# Fitting a Helical Minibinder to an ABC Transporter ATP-Binding Protein

How can a small protein cover a hydrophobic patch that is interspersed with charges? It must bury nonpolar surface while leaving the nearby arginines and glutamates either a partner or access to water. That is the problem posed by our target, an ABC transporter ATP-binding protein from Halobacteria. All structures and binding outcomes here are computed predictions, with no experimental measurement behind them.

Target sequence: MTDPLLSLEDVRAGYGMTEVLQGVSMDVERGSVVSLVGRNGVGKTTTLRSIVGNITPNGGSVTFNGEDITTLTSETTIRRGIGFVPEERRIFPELTVRENIRMGEIGSESPEGPSVDDVLDMFENLAEREHRDGSVLSGGEQQMLAVGRALTADPDLLLLDEPTEGLAPYVVRQIEDLIRELNEQGITVLVVEQNIPVALEVSEYTYILEKGKIVHEGTAAEIQDDEEVLDRHLGVGVTD

Starting binder: GAAARRRLFRDAFIALVAALLEEDEDELFALVMLMRVLLRVYDRRRARGGESTDEDEDAEERVARRLRRLR

Folding the sequences together gives this model.
């Protein structure tokens, strides 16, 4: 299949009178992991919100699974198969682990989609604690729980908003492993990240966002080998 | 009926996910509480082989009414 699952074309979006995205174009192929990297404040979250319909673009278009979703509401885009894991408020701390995951199961239109037990089989440490409140989980476990909840809704595309932010290095590696496992199962992932090593480690293709525009793109290998791009646009110190 | 119940559960879940996007603490808390009611109804009905009671239907109707006010 040569058509992308998700395509943004010259997307302009912002808040009120402030235009944060100033013509963003990018594609996400079905079955791939794509990253969008950049410093905080350059438009990463605004890009995800424009895709999921939380923000309506002022210009350009968003196409998902062959359908123009540019002006659809977030409720409608979620029904179309877009899952979203925000940076904060990842889980419901008053609910048990099992209850958090079951939210997607009982709301799903897909009876053949993943059950709560299918999801728990993917996350052994969550299964061991399935009757414990979400509040007792570590940050990494809470991140995995938020992903698990999103999976029971059987998404075609999973959006991850800075999934490693604030987590210890060993947890970051667990999140990297999780993203790879999801992709091996055929799930398409778009991850936005400030953490460049993480983005390059998990993604097949990376877009670099600066001041609301894509300023570079390439495979992880191409970007890893490009000292000018790393130094100029990402602030990775290669000027030693 | 069964179709209306499925729509209610789906709508409640979608509202919950949308509320995560909006970061409204009070709305999110209210939706979590409504979802807990739906989880209990779901579990009781499964334990009875799928049969609904008047109490279950009353609870579902209260959730539907509250959900409309939130959205």
């Amino acid at each position: 299949m040569t058509d992308p699952l998700l395509s943004l074309e010259d997307v302009r979006a912002g808040y009120g009178m402030t235009e944060v995205l100033q013509g963003v174009s990018m594609d996400v192929e079905r079955g791939s992991v794509v990253s969008l990297v950049g410093r905080n404040g350059v438009g990463k979250t605004t890009t995800l919100r424009s895709i999921v319909g939380n923000i309506t673009p002022n210009g350009g278009s968003v196409t998902f699974n062959g359908e123009d979703i540019t002006t659809l509401t977030s409720e409608t885009t979620i029904r179309r198969g877009i899952g979203f894991v925000p940076e904060e408020r990842r889980i419901f701390p008053e609910l048990t682990v099992r209850e958090n995951i079951r939210m997607g199961e009982i709301g799903s239109e897909s009876p053949e989609g993943p059950s709560v037990d299918d999801v728990l089989d993917m996350f052994e440490n969550l299964a061991e604690r399935e009757h414990r409140d979400g509040s007792v989980l570590s940050g990494g476990e809470q991140q995995m729980l938020a992903v698990g909840r999103a999976l029971t809704a059987d998404p075609d595309l999973l959006l991850l908003d800075e999934p490693t932010e604030g987590l210890a290095p060993y947890v970051v590696r667990q999140i990297e492993d999780l993203i790879r496992e999801l992709n091996e199962q055929g799930i398409t992932v778009l991850v936005v990240e400030q953490n460049i090593p993480v983005a390059l480690e998990v993604s097949e293709y990376t877009y670099i966002l600066e001041k609301g525009k894509i300023v570079h793109e390439g495979t992880a290998a191409e970007i890893q080998d490009d000292e000018e791009v790393l130094d100029r646009h990402l602030g990775v110190g290669v000027t030693d | 009926g069964a179709a209306a119940r499925r729509r209610l559960f789906r709508d409640a879940f979608i509202a919950l996910v949308a509320a995560l996007l909006e970061e409204d603490e009070d709305e999110l808390f209210a939706l979590v509480m409504l979802m807990r009611v739906l989880l209990r109804v779901y579990d009781r009905r499964r334990a009875r082989g799928g049969e609904s009671t008047d109490e279950d239907e009353d609870a579902e109707e209260r959730v539907a009414r509250r959900l409309r006010r939130l959205r």

The binder has 71 residues and meets the target mainly through its first two helices. Each candidate is compared with the working design, the best sequence so far.

## 1. R10T and F13M

What happens when R10T and F13M alter the first helix? Predicted affinity decreases, so we keep the starting design. Binder R10 forms a salt bridge with target E109, while F13 lies against target M103, G104, G107 and A153. The candidate cannot be placed reliably on the target. Losing either the charge or the aromatic ring could be responsible.

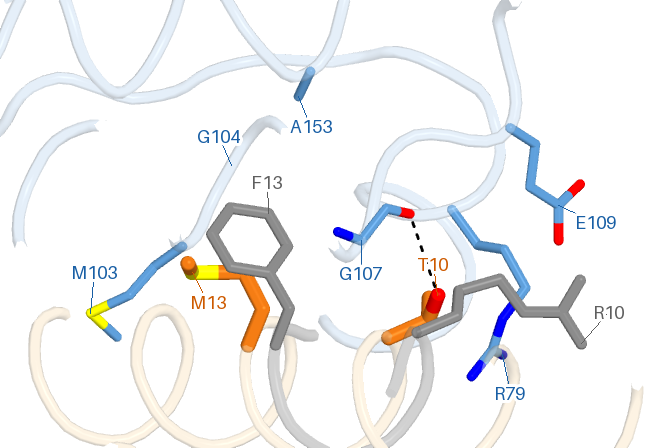
R10T and F13M near target E109, M103 and A153, with old side chains gray, new ones orange and target residues blue. Dashes in these pictures mark polar contacts in a single prediction; only those that persist from model to model count as bonds in the text.

## 2. L21I

Can moving one methyl group, as L21I does, matter? The candidate is predicted to bind more tightly and becomes the working design. Near the end of the first helix, leucine touches target V52 and F84. Isoleucine keeps both and adds N54 and I78, suggesting that branching closer to the backbone suits this largely nonpolar patch.

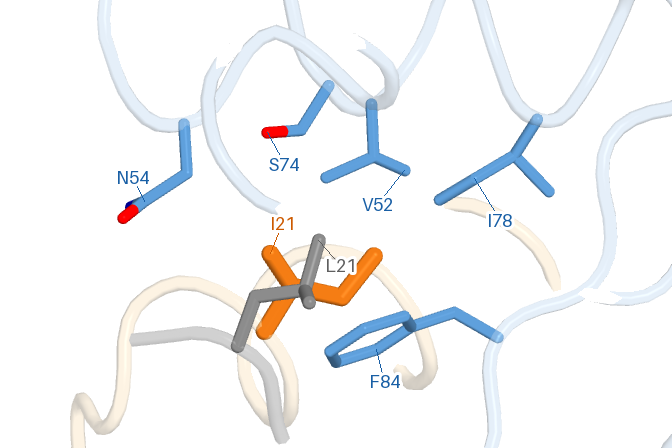
L21I among target V52, N54, I78 and F84.

## 3. F13W, A18V and E22H

What of F13W, A18V and E22H together? The calculation favors them, and all three are carried forward. Tryptophan keeps phenylalanine's contacts with target M103, G104 and A153, and in this comparison adds G107 and R149. Valine reaches target S74 as well as E75. Histidine, like the glutamate it replaces, hydrogen-bonds to target N54 and S74.

The added packing plausibly outweighs contacts lost between binder R10 and target G107, and binder L20 and target F92, but no single substitution can take the credit.

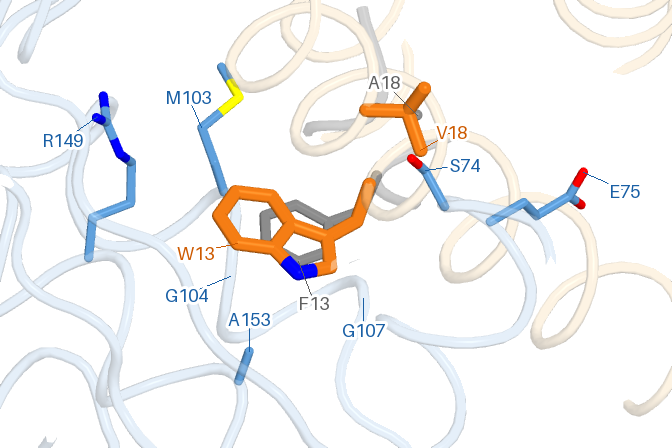
F13W and A18V with target S74, E75, M103, R149 and A153.

## 4. W13Y, I14V and L38A

How does the binder respond to three smaller side chains, W13Y, I14V and L38A? It underperforms in silico, and the working design stands. Tyrosine loses tryptophan's contact with target R149, valine keeps isoleucine's partners, and alanine gives up a faint touch on target I106. Reduced packing may be the cost, though this candidate cannot tell us where.

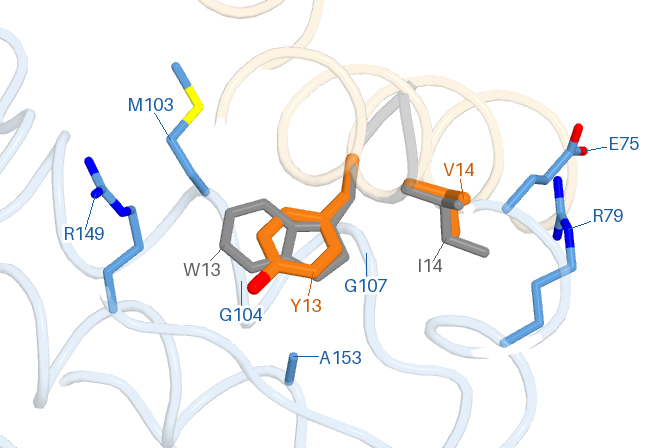
W13Y and I14V with target E75, R79, M103 and R149.

## 5. L16Q, H22F and V32L

What follows from L16Q, H22F and V32L? Predicted affinity decreases sharply, and we discard them. In the working design, L16 and V32 both lean on target F92, while H22 hydrogen-bonds to target N54 and S74. No dependable model of the new complex emerges. Glutamine may bring polarity into a greasy contact, phenylalanine cannot make histidine's hydrogen bonds, and leucine may crowd its neighbors.

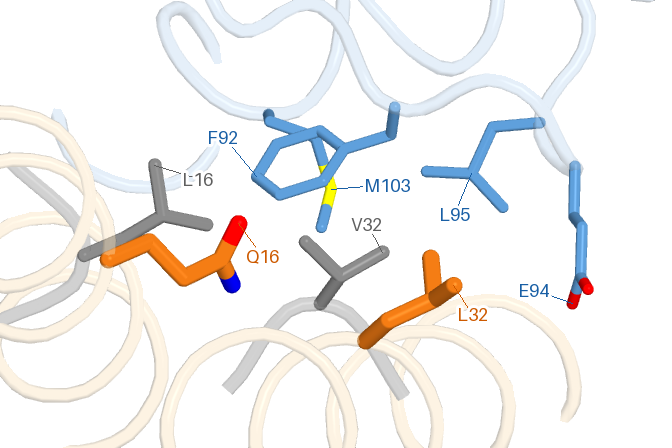
V32L and L16Q near target F92, L95 and M103.

## 6. V18Y, E25W and L38Y

And three new aromatic rings, from V18Y, E25W and L38Y? The calculation strongly disfavors the set, so none is kept. Beforehand, V18 rests on target S74 and E75, E25 has no stable partner, and L38 grazes target I106. Crowding is a reasonable guess, but the candidate's position on the target is too uncertain to check it.

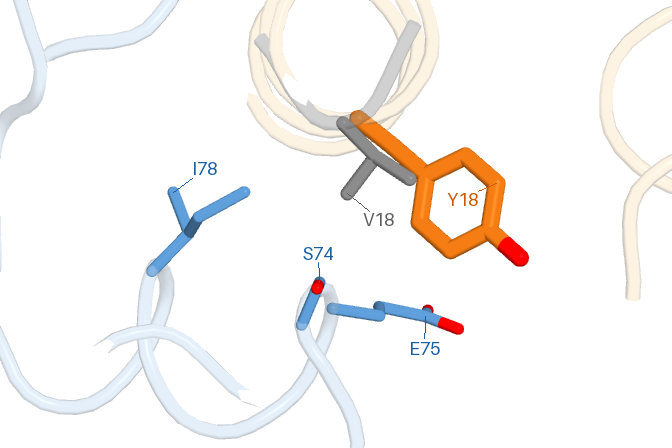
V18Y beside target S74, E75 and I78.

## 7. I14V and D43A

What if I14V returns, now paired with D43A? Predicted affinity increases, and both join the working design. Valine again preserves contact with target E75, I78 and R79. Alanine, in the second helix, gives up a salt bridge to target R102. The contacts do not explain the gain, although exposed salt bridges often contribute little because water competes for both charges.

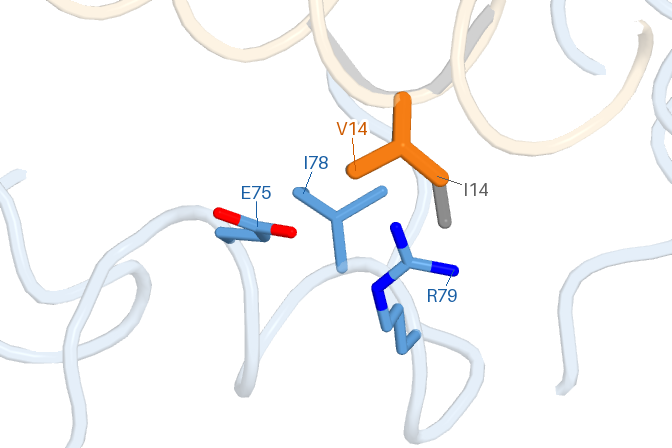
I14V against target E75, I78 and R79.

## 8. I21S and L28Q

How do the polar substitutions I21S and L28Q fare? They are predicted to be deleterious and are dropped. Serine hydrogen-bonds to target N54 and still touches F84, but loses V52 and I78. Glutamine loses leucine's contact with target F92, and binder H22 lets go of target S74. The new hydrogen bonds apparently fail to repay these losses.

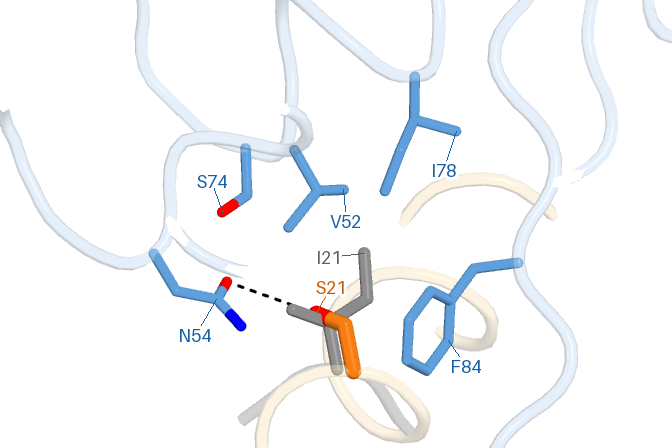
I21S among target V52, N54, I78 and F84.

## 9. L38M

Does L38M alone, in the second helix, make a difference? The candidate is predicted to bind more weakly, so leucine stays. Leucine only brushes target I106, and methionine makes no lasting contact. So small a change hardly explains the result. Perhaps leucine supports the binder's own fold, which would also fit the setbacks involving alanine and tyrosine here.

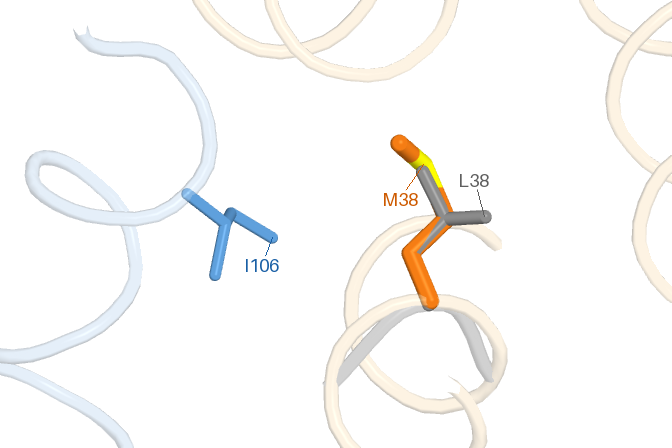
L38M near target I106.

## 10. F9Y and F29Y

What do two added hydroxyls, from F9Y and F29Y, accomplish? The pair outperforms the working design in silico and is adopted. Position 9 still rests on target I106, position 29 still skims target E94, and binder L39 gains contact with target L95. Tyrosine may suit partly exposed positions, but the contacts offer no clear cause.

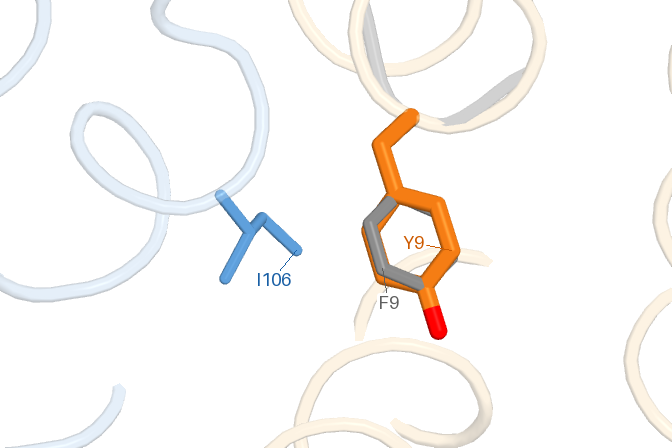
F9Y beside target I106.

## 11. R10Y and V18P

Where do R10Y and V18P lead? The candidate is predicted to bind far more weakly and is set aside. Binder R10 pairs with target E109 and hydrogen-bonds to the backbone of target R79 and G107, a network tyrosine is unlikely to reproduce. Proline replaces the valine against target S74 and E75 and may distort the helix. Without a credible bound structure, both explanations remain conjecture.

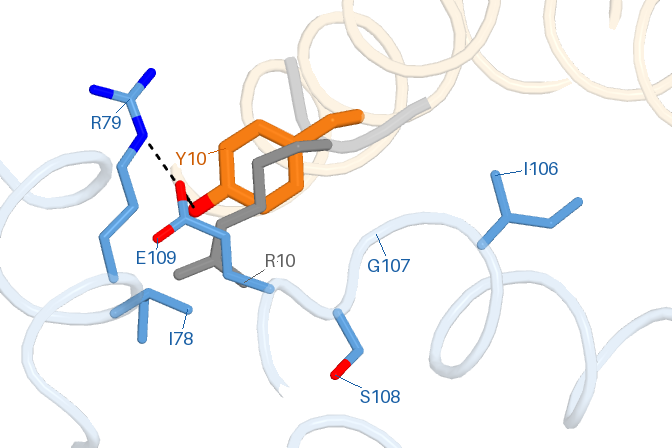
R10Y near target R79, G107 and E109.

## 12. M33R and L39V

How about M33R and L39V in the second helix? Together they are predicted to be neutral, and neither is retained. Arginine loses methionine's contact with target E94. Valine keeps target E99, R102 and M103 but no longer reaches L95 or I106. Among other shifts, binder R40 gains a salt bridge to target E99, which may offset the losses.

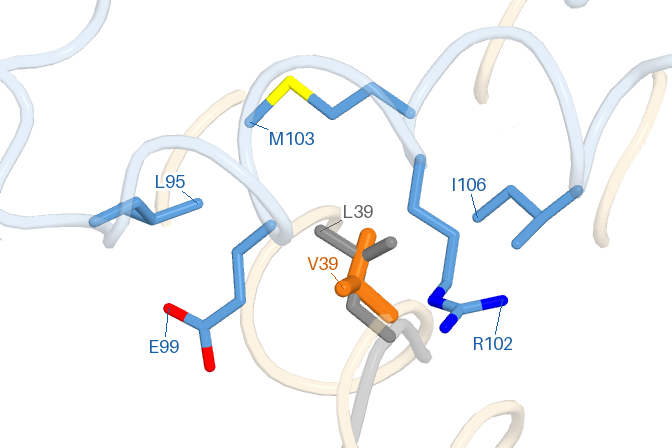
L39V among target L95, E99, R102, M103 and I106.

## 13. H22E

What happens when H22E restores the original glutamate? Predicted affinity is about unchanged, and histidine stays. Its hydrogen bonds to target N54 and S74 give way to a glancing contact with N54. Those bonds seem to add little, which points toward F13W, A18V or both as the source of the gain in candidate 3.

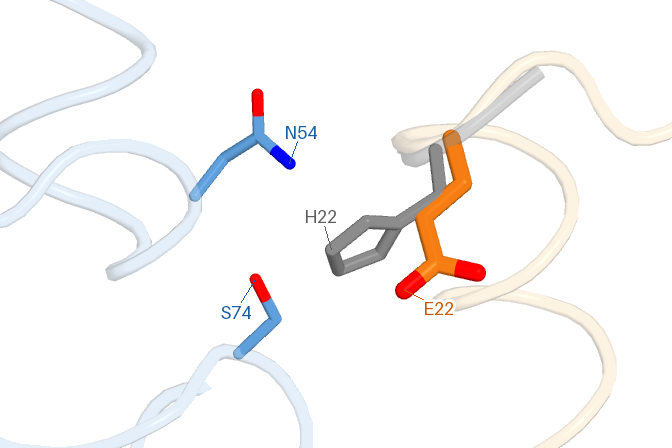
H22E beside target N54 and S74.

## 14. W13Y and L28I

How does W13Y behave alongside L28I? The calculation shows no clear preference, so the working design holds. Tyrosine again loses target R149, and isoleucine loosens the contact with target F92, while binder R40 pairs with target E99. Tyrosine thus appears tolerable. Since I14V has also been accepted, suspicion for candidate 4 falls on L38A, though it is never tested alone.

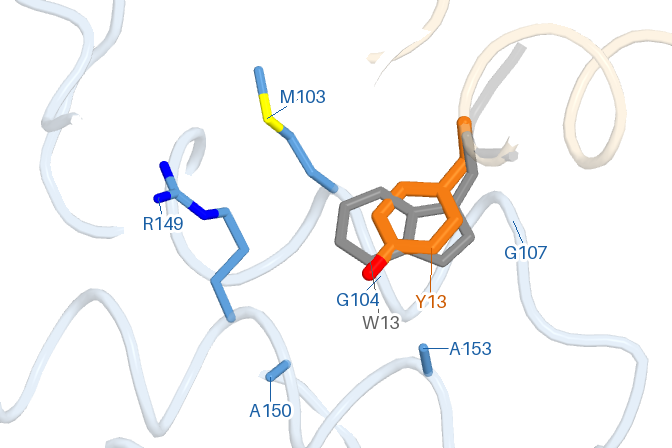
W13Y against target M103, G104, G107, R149 and A153.

## 15. R10F and V17A

What is the effect of R10F with V17A? Predicted affinity decreases, and we keep neither. Phenylalanine lies against target R79 and E109 but lacks arginine's salt bridge and backbone hydrogen bonds. Alanine still touches target I78, with less surface to offer than valine. Every candidate replacing R10 has fallen behind, suggesting that its polar contacts matter, although each carries a second substitution.

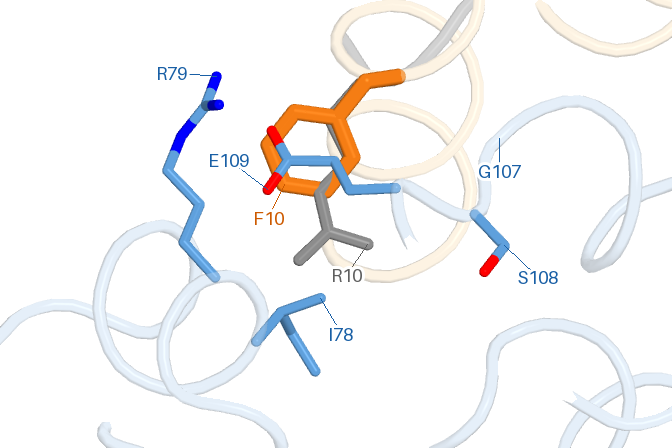
R10F near target R79, G107 and E109.

## 16. M35F

Does exchanging a flexible chain for a ring, M35F, change things? The substitution is predicted to be neutral, so methionine remains. Both side chains contact target M103 and I106, and contacts elsewhere are both gained and lost. This position seems to accept either hydrophobic shape.

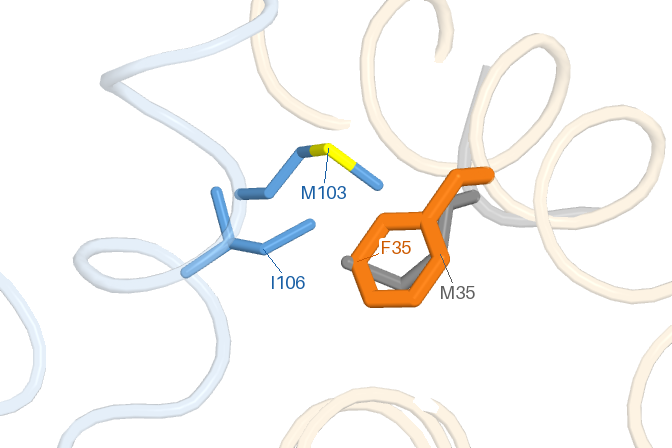
M35F against target M103 and I106.

## 17. I21H and A43E

What do I21H and A43E do together? They are strongly disfavored by the calculation and are rejected. Histidine keeps target F84 but loses V52, N54 and I78, and nearby binder E23 loses its salt bridge to target R49. Glutamate restores a bridge to target R102 without rescuing the candidate. As with serine, a polar residue at position 21 is a likely liability, though the acid at 43 may contribute.

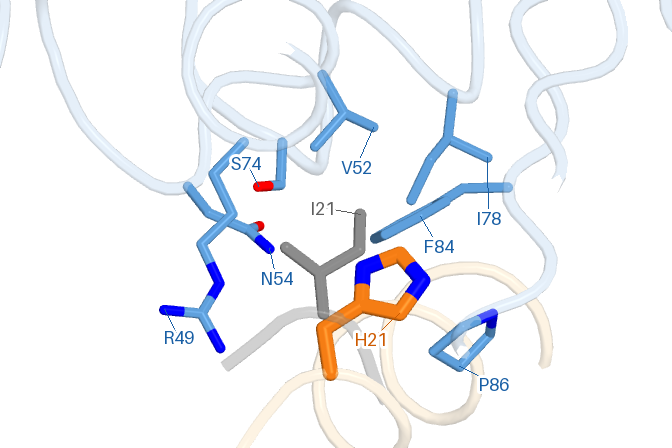
I21H among target R49, V52, N54, I78 and F84.

## The resulting design

Candidate 10 is the best overall, carrying F9Y, F13W, I14V, A18V, L21I, E22H, F29Y and D43A. It is predicted to bind far more tightly than the start, with a confidently modelled interface.

Final binder: GAAARRRLYRDAWVALVVALIHEDEDELYALVMLMRVLLRVYARRRARGGESTDEDEDAEERVARRLRRLR

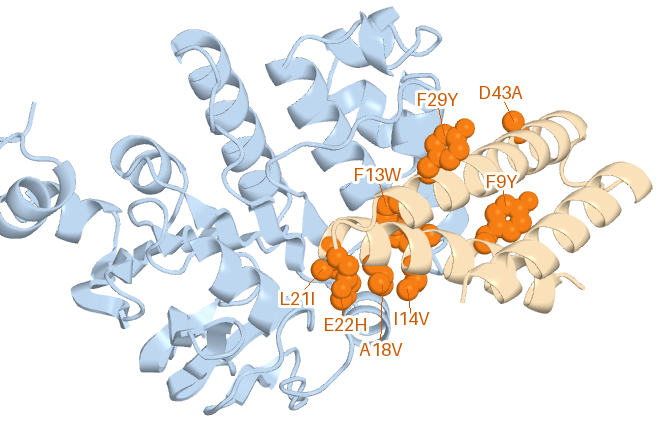
The final complex, with the target pale blue, the binder pale orange and side chains that differ from the start as orange spheres.

So what does this target want from a binder? On the first helix, the predictions favor isoleucine at 21 against target V52, I78 and F84, the only gain traced to a single substitution. With less certainty, they favor a large aromatic at 13 over target M103 and G104, arginine at 10 for target E109 and the nearby backbone, and compact nonpolar residues at 14, 17 and 18.

In the favored model, hydrophobic binder residues 16, 28 and 32 cover target F92, while 35 and 39 cover target M103 and I106. Leucine is preferred at 38 despite its marginal contact. Position 22 accepts histidine or glutamate, 35 accepts methionine or phenylalanine, and 43 appears to need no salt bridge.

The predictions argue against polar residues at 16 or 21, proline or a bulky ring at 18, and removing arginine at 10, with the caution that each of these was tried alongside other substitutions.